# Interface changes in a minibinder against a MoaD/ThiS family protein

The target is a MoaD/ThiS family protein from Chitinophagaceae, with the sequence: MKTSVLFFGQLIEIIGAKQLELEGHTDIQSLITMLHQQYPLLKQSKYVIAINQEVISHNRKLEENSVVAFMPPFSGG

The starting minibinder has the sequence: DNAAILKILLAVFIYFLYEIAKLKRAHGEEEGFSPEEERIVEKFKKAKKEGDVEKAREAVEELEELLRRRLAQ

Predicted complex (target, then binder):
């Protein structure tokens, strides 16, 4: 299962890329866990996640060729 | 695939527009688009209509920079 992950703002510097192509993730939590393991500074960062044209606050299933965006929070919520 | 990426870029763009509108409301500003915001919105709309992922992403990044500048004030 392929997933494209887009990064914005200071998250780009943490990841070292604007976009990653990942495989083997069936939900957002699995993807987050892997990213935190590979990019520990992301674990210490605040961010917002968007999938399927909406910002999410819960775990979500990923579908084939899903696109996910990680963004810094701006308004403090 | 370009269509999926454009969908998520739209979601990110709308999120940034919403955050800018929240800041304007908090500061008692009129919520209409400034000339800079209008230009960025038109750039994104054109890029999305043309399927131009790179230009659509550029417009999203320009809007984020505008949002960041307003937060720094």
């Amino acid at each position: 299962m392929k997933t494209s992950v887009l990064f914005f703002g200071q998250l780009i510097e943490i990841i070292g890329a604007k976009q990653l192509e990942l495989e083997g993730h069936t939900d957002i939590q699995s993807l987050i866990t892997m990213l935190h393991q590979q990019y520990p500074l992301l674990k210490q960062s605040k961010y917002v996640i968007a999938i399927n044209q909406e910002v999410i606050s819960h775990n979500r299933k990923l579908e084939e060729n899903s696109v996910v965006a990680f963004m810094p929070p701006f308004s403090g919520g | 695939d370009n269509a999926a990426i454009l969908k998520i870029l739209l979601a990110v763009f709308i999120y940034f527009l919403y955050e800018i509108a929240k800041l304007k409301r908090a500061h008692g500003e009129e919520e209409g688009f400034s000339p800079e915001e209008e230009r960025i919105v038109e750039k994104f709309k054109k890029a999305k209509k043309e399927g131009d992922v790179e230009k659509a992403r550029e417009a999203v990044e320009e809007l984020e920079e505008l949002l960041r500048r307003r937060l720094a004030q």

All structures and binding effects described here are computational predictions, with no experimental measurement behind them.

## Helices 1 and 3 against the target's strands

The first mutant, A4L/I8G, alters binder helix 1, where A4 grazes target N65 and V67, and I8 rests against target I51, V67 and A69. It is predicted to bind about as strongly as the starting design, which remains the template, meaning the best design so far. L4 now meets target N65, and binder L9 reaches target L6, while G8 only brushes target V67. These gains may offset the lost isoleucine.

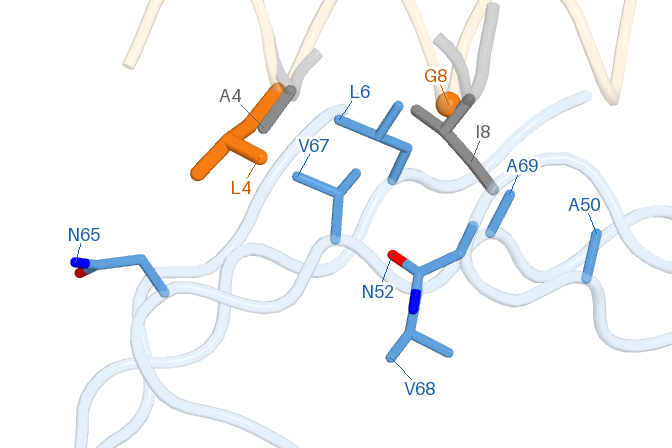
Binder changes A4L/I8G near target N65, V67 and A69, with old side chains gray, new ones orange and target residues blue. The close-ups each come from a single predicted structure, whose polar contacts are dashed; the description keeps to bonds found in a majority of the models.

F16N/E61W replaces a ring lying against target F74 and a glutamate that forms a salt bridge with target K18. With both in place, predicted engagement is worse than the template's. No reliable pose emerges, so the new contacts are unknown; losing aromatic packing, the charge pair or both could be responsible.

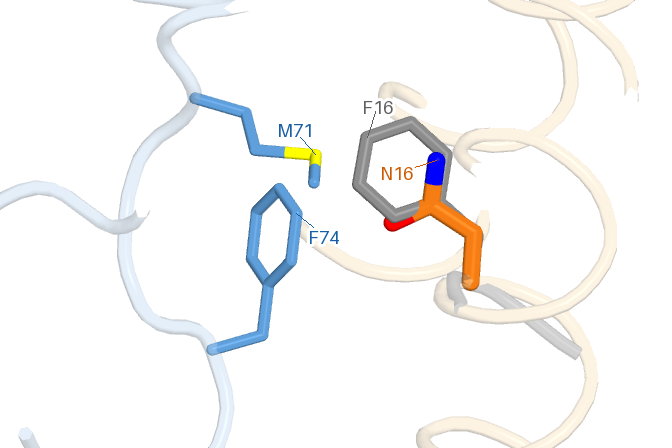
Binder change F16N beside target M71 and F74.

K7R exchanges a lysine resting on target Q53 for arginine. Assuming the binder acquires it, the complex is expected to be about as stable as before. R7 only skims Q53, and its guanidinium group apparently finds no useful partner in this template.

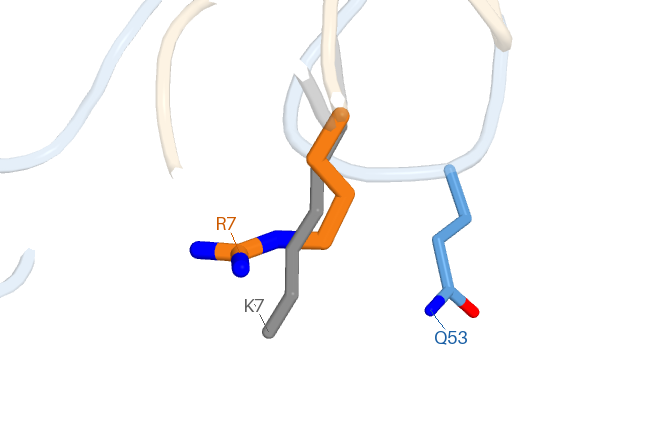
Binder change K7R beside target Q53.

In Y15F/R57I, the original tyrosine touches target M71, while the arginine lies against target F8 and K18 and hydrogen-bonds to the backbone of F7 and K18. The mutant is predicted to bind less strongly, and its placement is uncertain. Isoleucine cannot reproduce those hydrogen bonds, although the missing tyrosine hydroxyl may also matter.

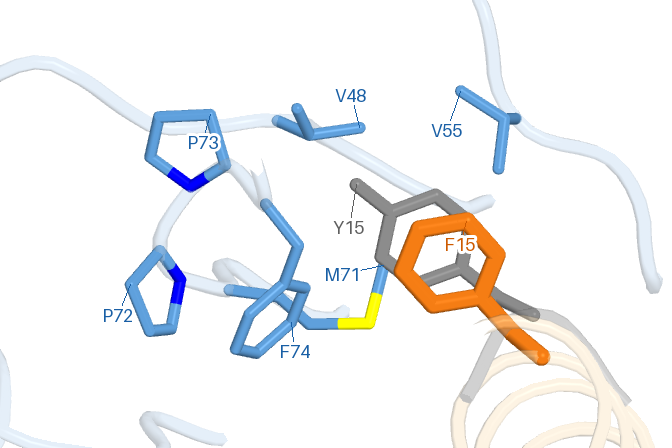
Binder change Y15F near target V48, V55 and M71.

I5N/E64K alters an isoleucine touching target V67 and a glutamate that contacts target F8 and hydrogen-bonds to the G9 backbone. With this pair in place, the modelled binder engages the target worse than the template does. There is no dependable pose to inspect. Lysine's inability to accept a hydrogen bond through its charged side chain is one possible cause, but I5N cannot be excluded.

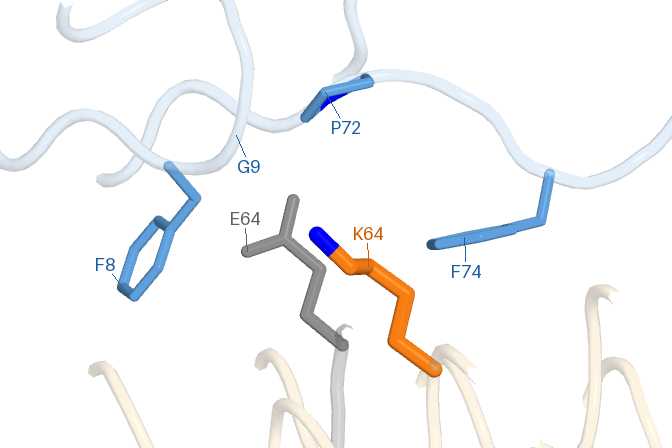
Binder change E64K near target F8 and G9.

D1S/I8T changes the binder's first residue, which has no lasting target contact, and the isoleucine against target I51, V67 and A69. Given these changes, the complex is expected to be more stable, and the mutant becomes the template. S1 remains free of steady contacts. T8 still touches target V67 and A69, hydrogen-bonds to the backbone of N52 and V67, and makes a main-chain bond with N52. Binder L9 and Y15 also gain contacts with target L6 and V48, respectively. Threonine plausibly fits because its hydroxyl satisfies backbone groups while its methyl preserves nonpolar contact.

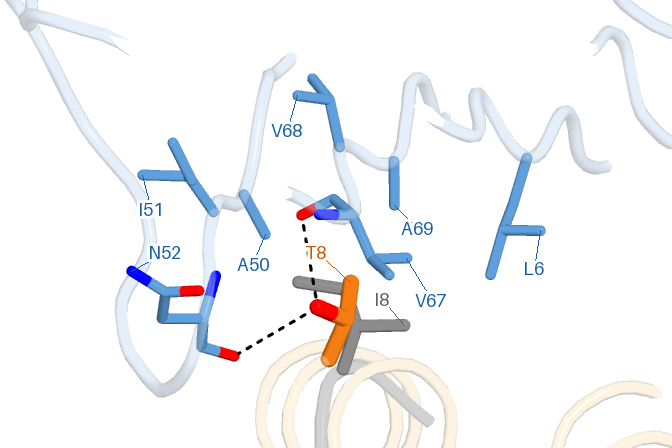
Binder change I8T among target N52, V67 and A69.

## Helix 3 and the target's aromatic residues

L67P/L71Y replaces binder leucines that both lean on target F74. The mutant is predicted to bind about as strongly as the template and is not retained. P67 keeps the contact, Y71 loses it, and binder I20 and L23 now reach F74. This may compensate for losses elsewhere: binder T8 leaves target A69, binder L9 leaves target L6, and binder E64 loses its bond to target G9.

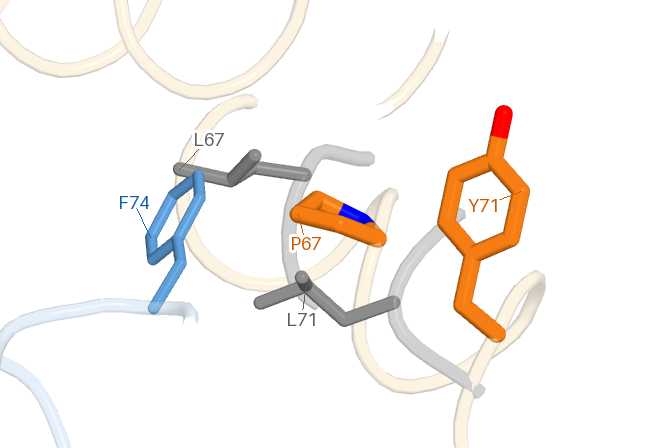
Binder changes L67P/L71Y beside target F74.

V60Y/L67F puts aromatic rings where valine touches target F8 and leucine touches target F74. With these in place, computed engagement is poorer than the template's. Both rings keep those partners, and binder I20 and L23 join in at F74. However, binder F16 separates from target M71, and binder E61 and E64 lose their bonds to target K18 and G9. The added bulk may shift the helices enough to break these interactions.

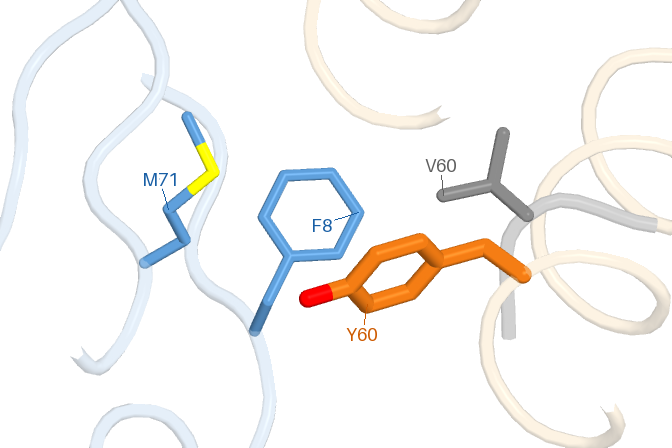
Binder change V60Y near target F8 and M71.

## The start of helix 1, facing target N52 and V67

T8I restores isoleucine in place of the threonine bonded to the backbone of target N52 and V67, while keeping binder S1. Should the binder acquire it, the complex is expected to be less stable. I8 touches target A50, I51 and V67, but the hydrogen bonds disappear, as do the contacts of binder L9 and Y15 with target L6 and V48. This reversal isolates position 8 and supports threonine as the source of the earlier gain.

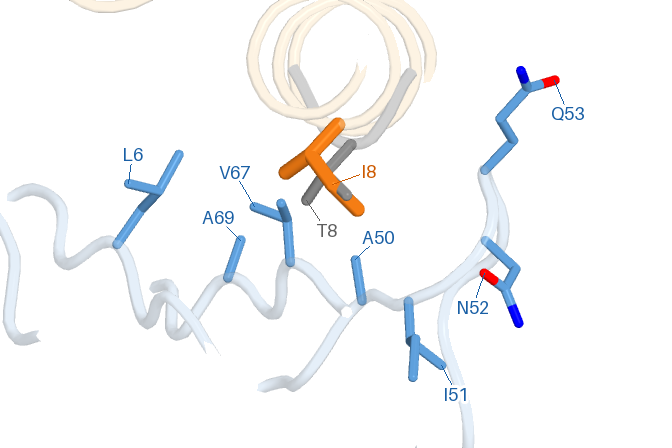
Binder change T8I among target A50, I51, N52 and V67.

I5T shortens the side chain resting on target V67. This mutant is predicted to bind more strongly and becomes the template. T5 keeps the V67 contact, and binder R57 no longer holds its positive charge close to that of target K18. A smaller branched residue may let the binder settle with less repulsion, though the local contacts do not explain the gain.

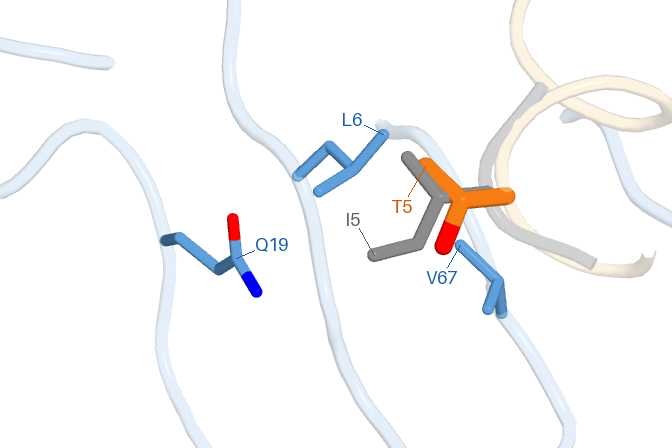
Binder change I5T near target L6, Q19 and V67.

K7R/V60A alters the lysine against target Q53 and, on helix 3, the valine against target F8. With both in place, the target is predicted to be better engaged, so both are carried forward. R7 touches target Q53, shares a main-chain hydrogen bond with it and also bonds to target N52. A60 scarcely reaches target F8, but binder F16 and E61 now meet that ring. Since K7R alone makes little difference in the starting design, alanine may allow a closer fit that arginine can exploit. V60A is never tested alone, however, so the credit belongs to the pair.

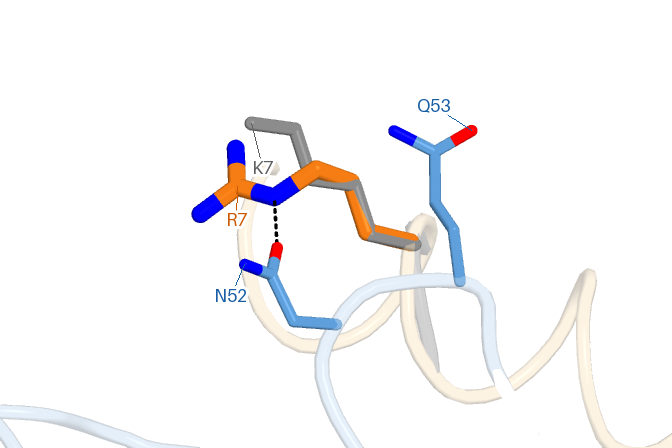
Binder change K7R beside target N52 and Q53.

## The target's loops around G9 and F74

E54K/L71M changes a binder glutamate with no persistent partner and a leucine touching target F74. If the binder takes on both, the modelled complex is about as stable as before, and the template stands. K54 likewise finds no steady partner, and M71 maintains the F74 contact, suggesting that either nonpolar side chain serves.

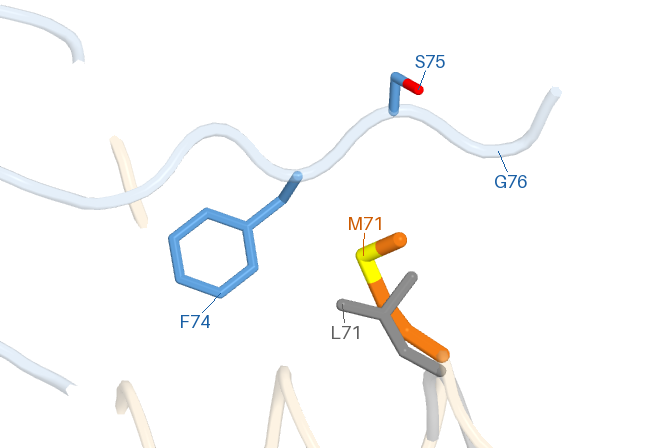
Binder change L71M near target F74, S75 and G76.

In E19Q/E31V, the first glutamate lies against target F74 in the current template, while the second occupies a binder loop without stable target contact. Predicted binding is about as strong, and neither change is kept. Q19 still meets F74 and V31 remains uninvolved, consistent with a largely unaltered interface.

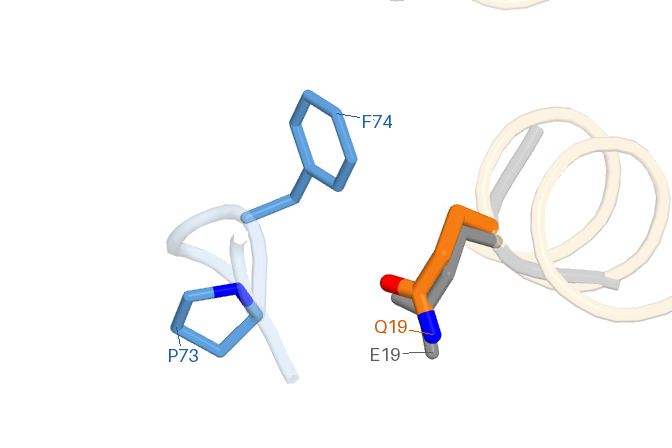
Binder change E19Q beside target P73 and F74.

E64N/L71M replaces the glutamate that touches target F8 and bonds to the G9 backbone, along with the leucine against target F74. With these changes, engagement is computed to be worse than the template's. M71 holds its contact, but N64 only grazes target F8, G9, P72 and F74. Because L71M is tolerated alongside E54K, the likelier cause is asparagine, which appears too short to replace glutamate.

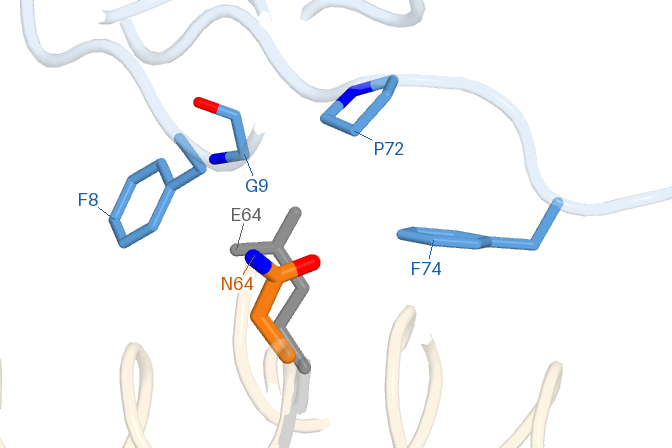
Binder change E64N among target F8, G9, P72 and F74.

R68Y replaces a binder arginine in marginal contact with target G9. Assuming this change is made, the complex is expected to be about as stable, leaving the template unchanged. Y68 settles against target G9 and F74; the contacts do not reveal why this brings no benefit.

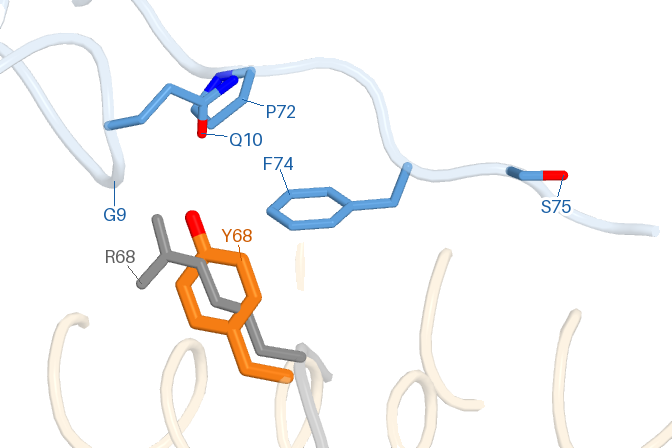
Binder change R68Y near target G9, Q10 and F74.

E19Q, now alone, removes the charge from the binder side chain lying against target F74. The mutant is predicted to bind about as strongly and is not adopted. Q19 preserves the contact, suggesting that it does not depend on charge.

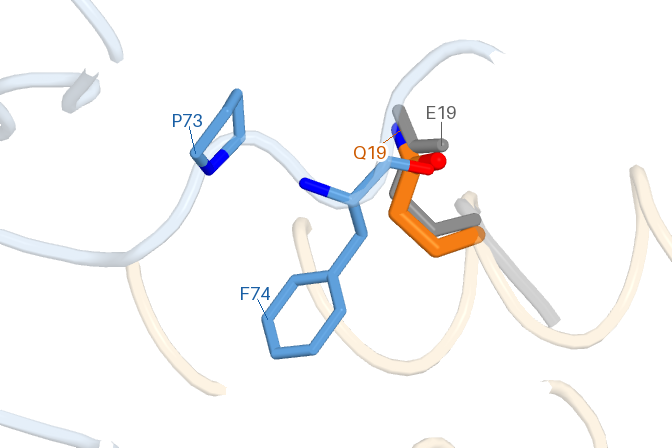
Binder change E19Q alone, with target P73 and F74.

## The interface as a whole

The best design carries D1S/I5T/K7R/I8T/V60A and is predicted to bind far better than the starting design, with a confidently modelled interface. Its sequence is: SNAATLRTLLAVFIYFLYEIAKLKRAHGEEEGFSPEEERIVEKFKKAKKEGDVEKAREAAEELEELLRRRLAQ

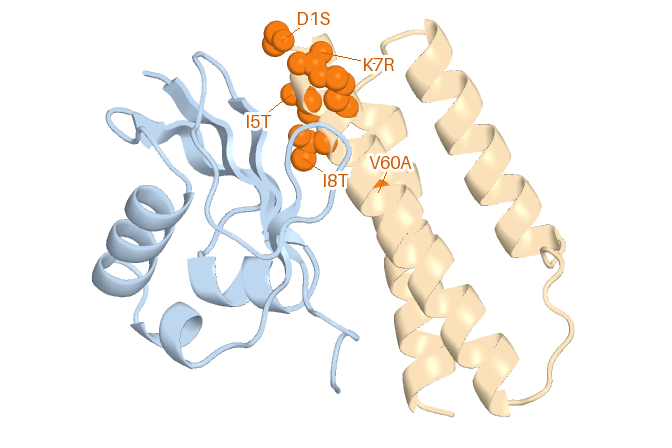
The final complex, with the target pale blue, the binder pale orange and side chains that differ from the start as orange spheres.

On binder helix 1, the predictions favor threonine at position 8, bonded to the backbone of target N52 and V67, and threonine at position 5, also facing V67. Arginine at position 7, reaching target N52 and Q53, is favored together with a small alanine at position 60. Binder V12, Y15 and F16 supply nonpolar and aromatic cover around target F8 and M71, although none is tested individually.

On helix 3, the favored design keeps long polar side chains: R57 for the backbone of target F7 and K18, E61 for the salt bridge with target K18, and E64 for the backbone of target G9. The evidence comes from paired changes and is clearest for E64. The predictions argue against removing these groups, returning position 8 to isoleucine, or introducing aromatic bulk at positions 60 and 67 together. Binder positions 19, 68 and 71, near target F74, tolerate the substitutions tried but show no predicted gain from them.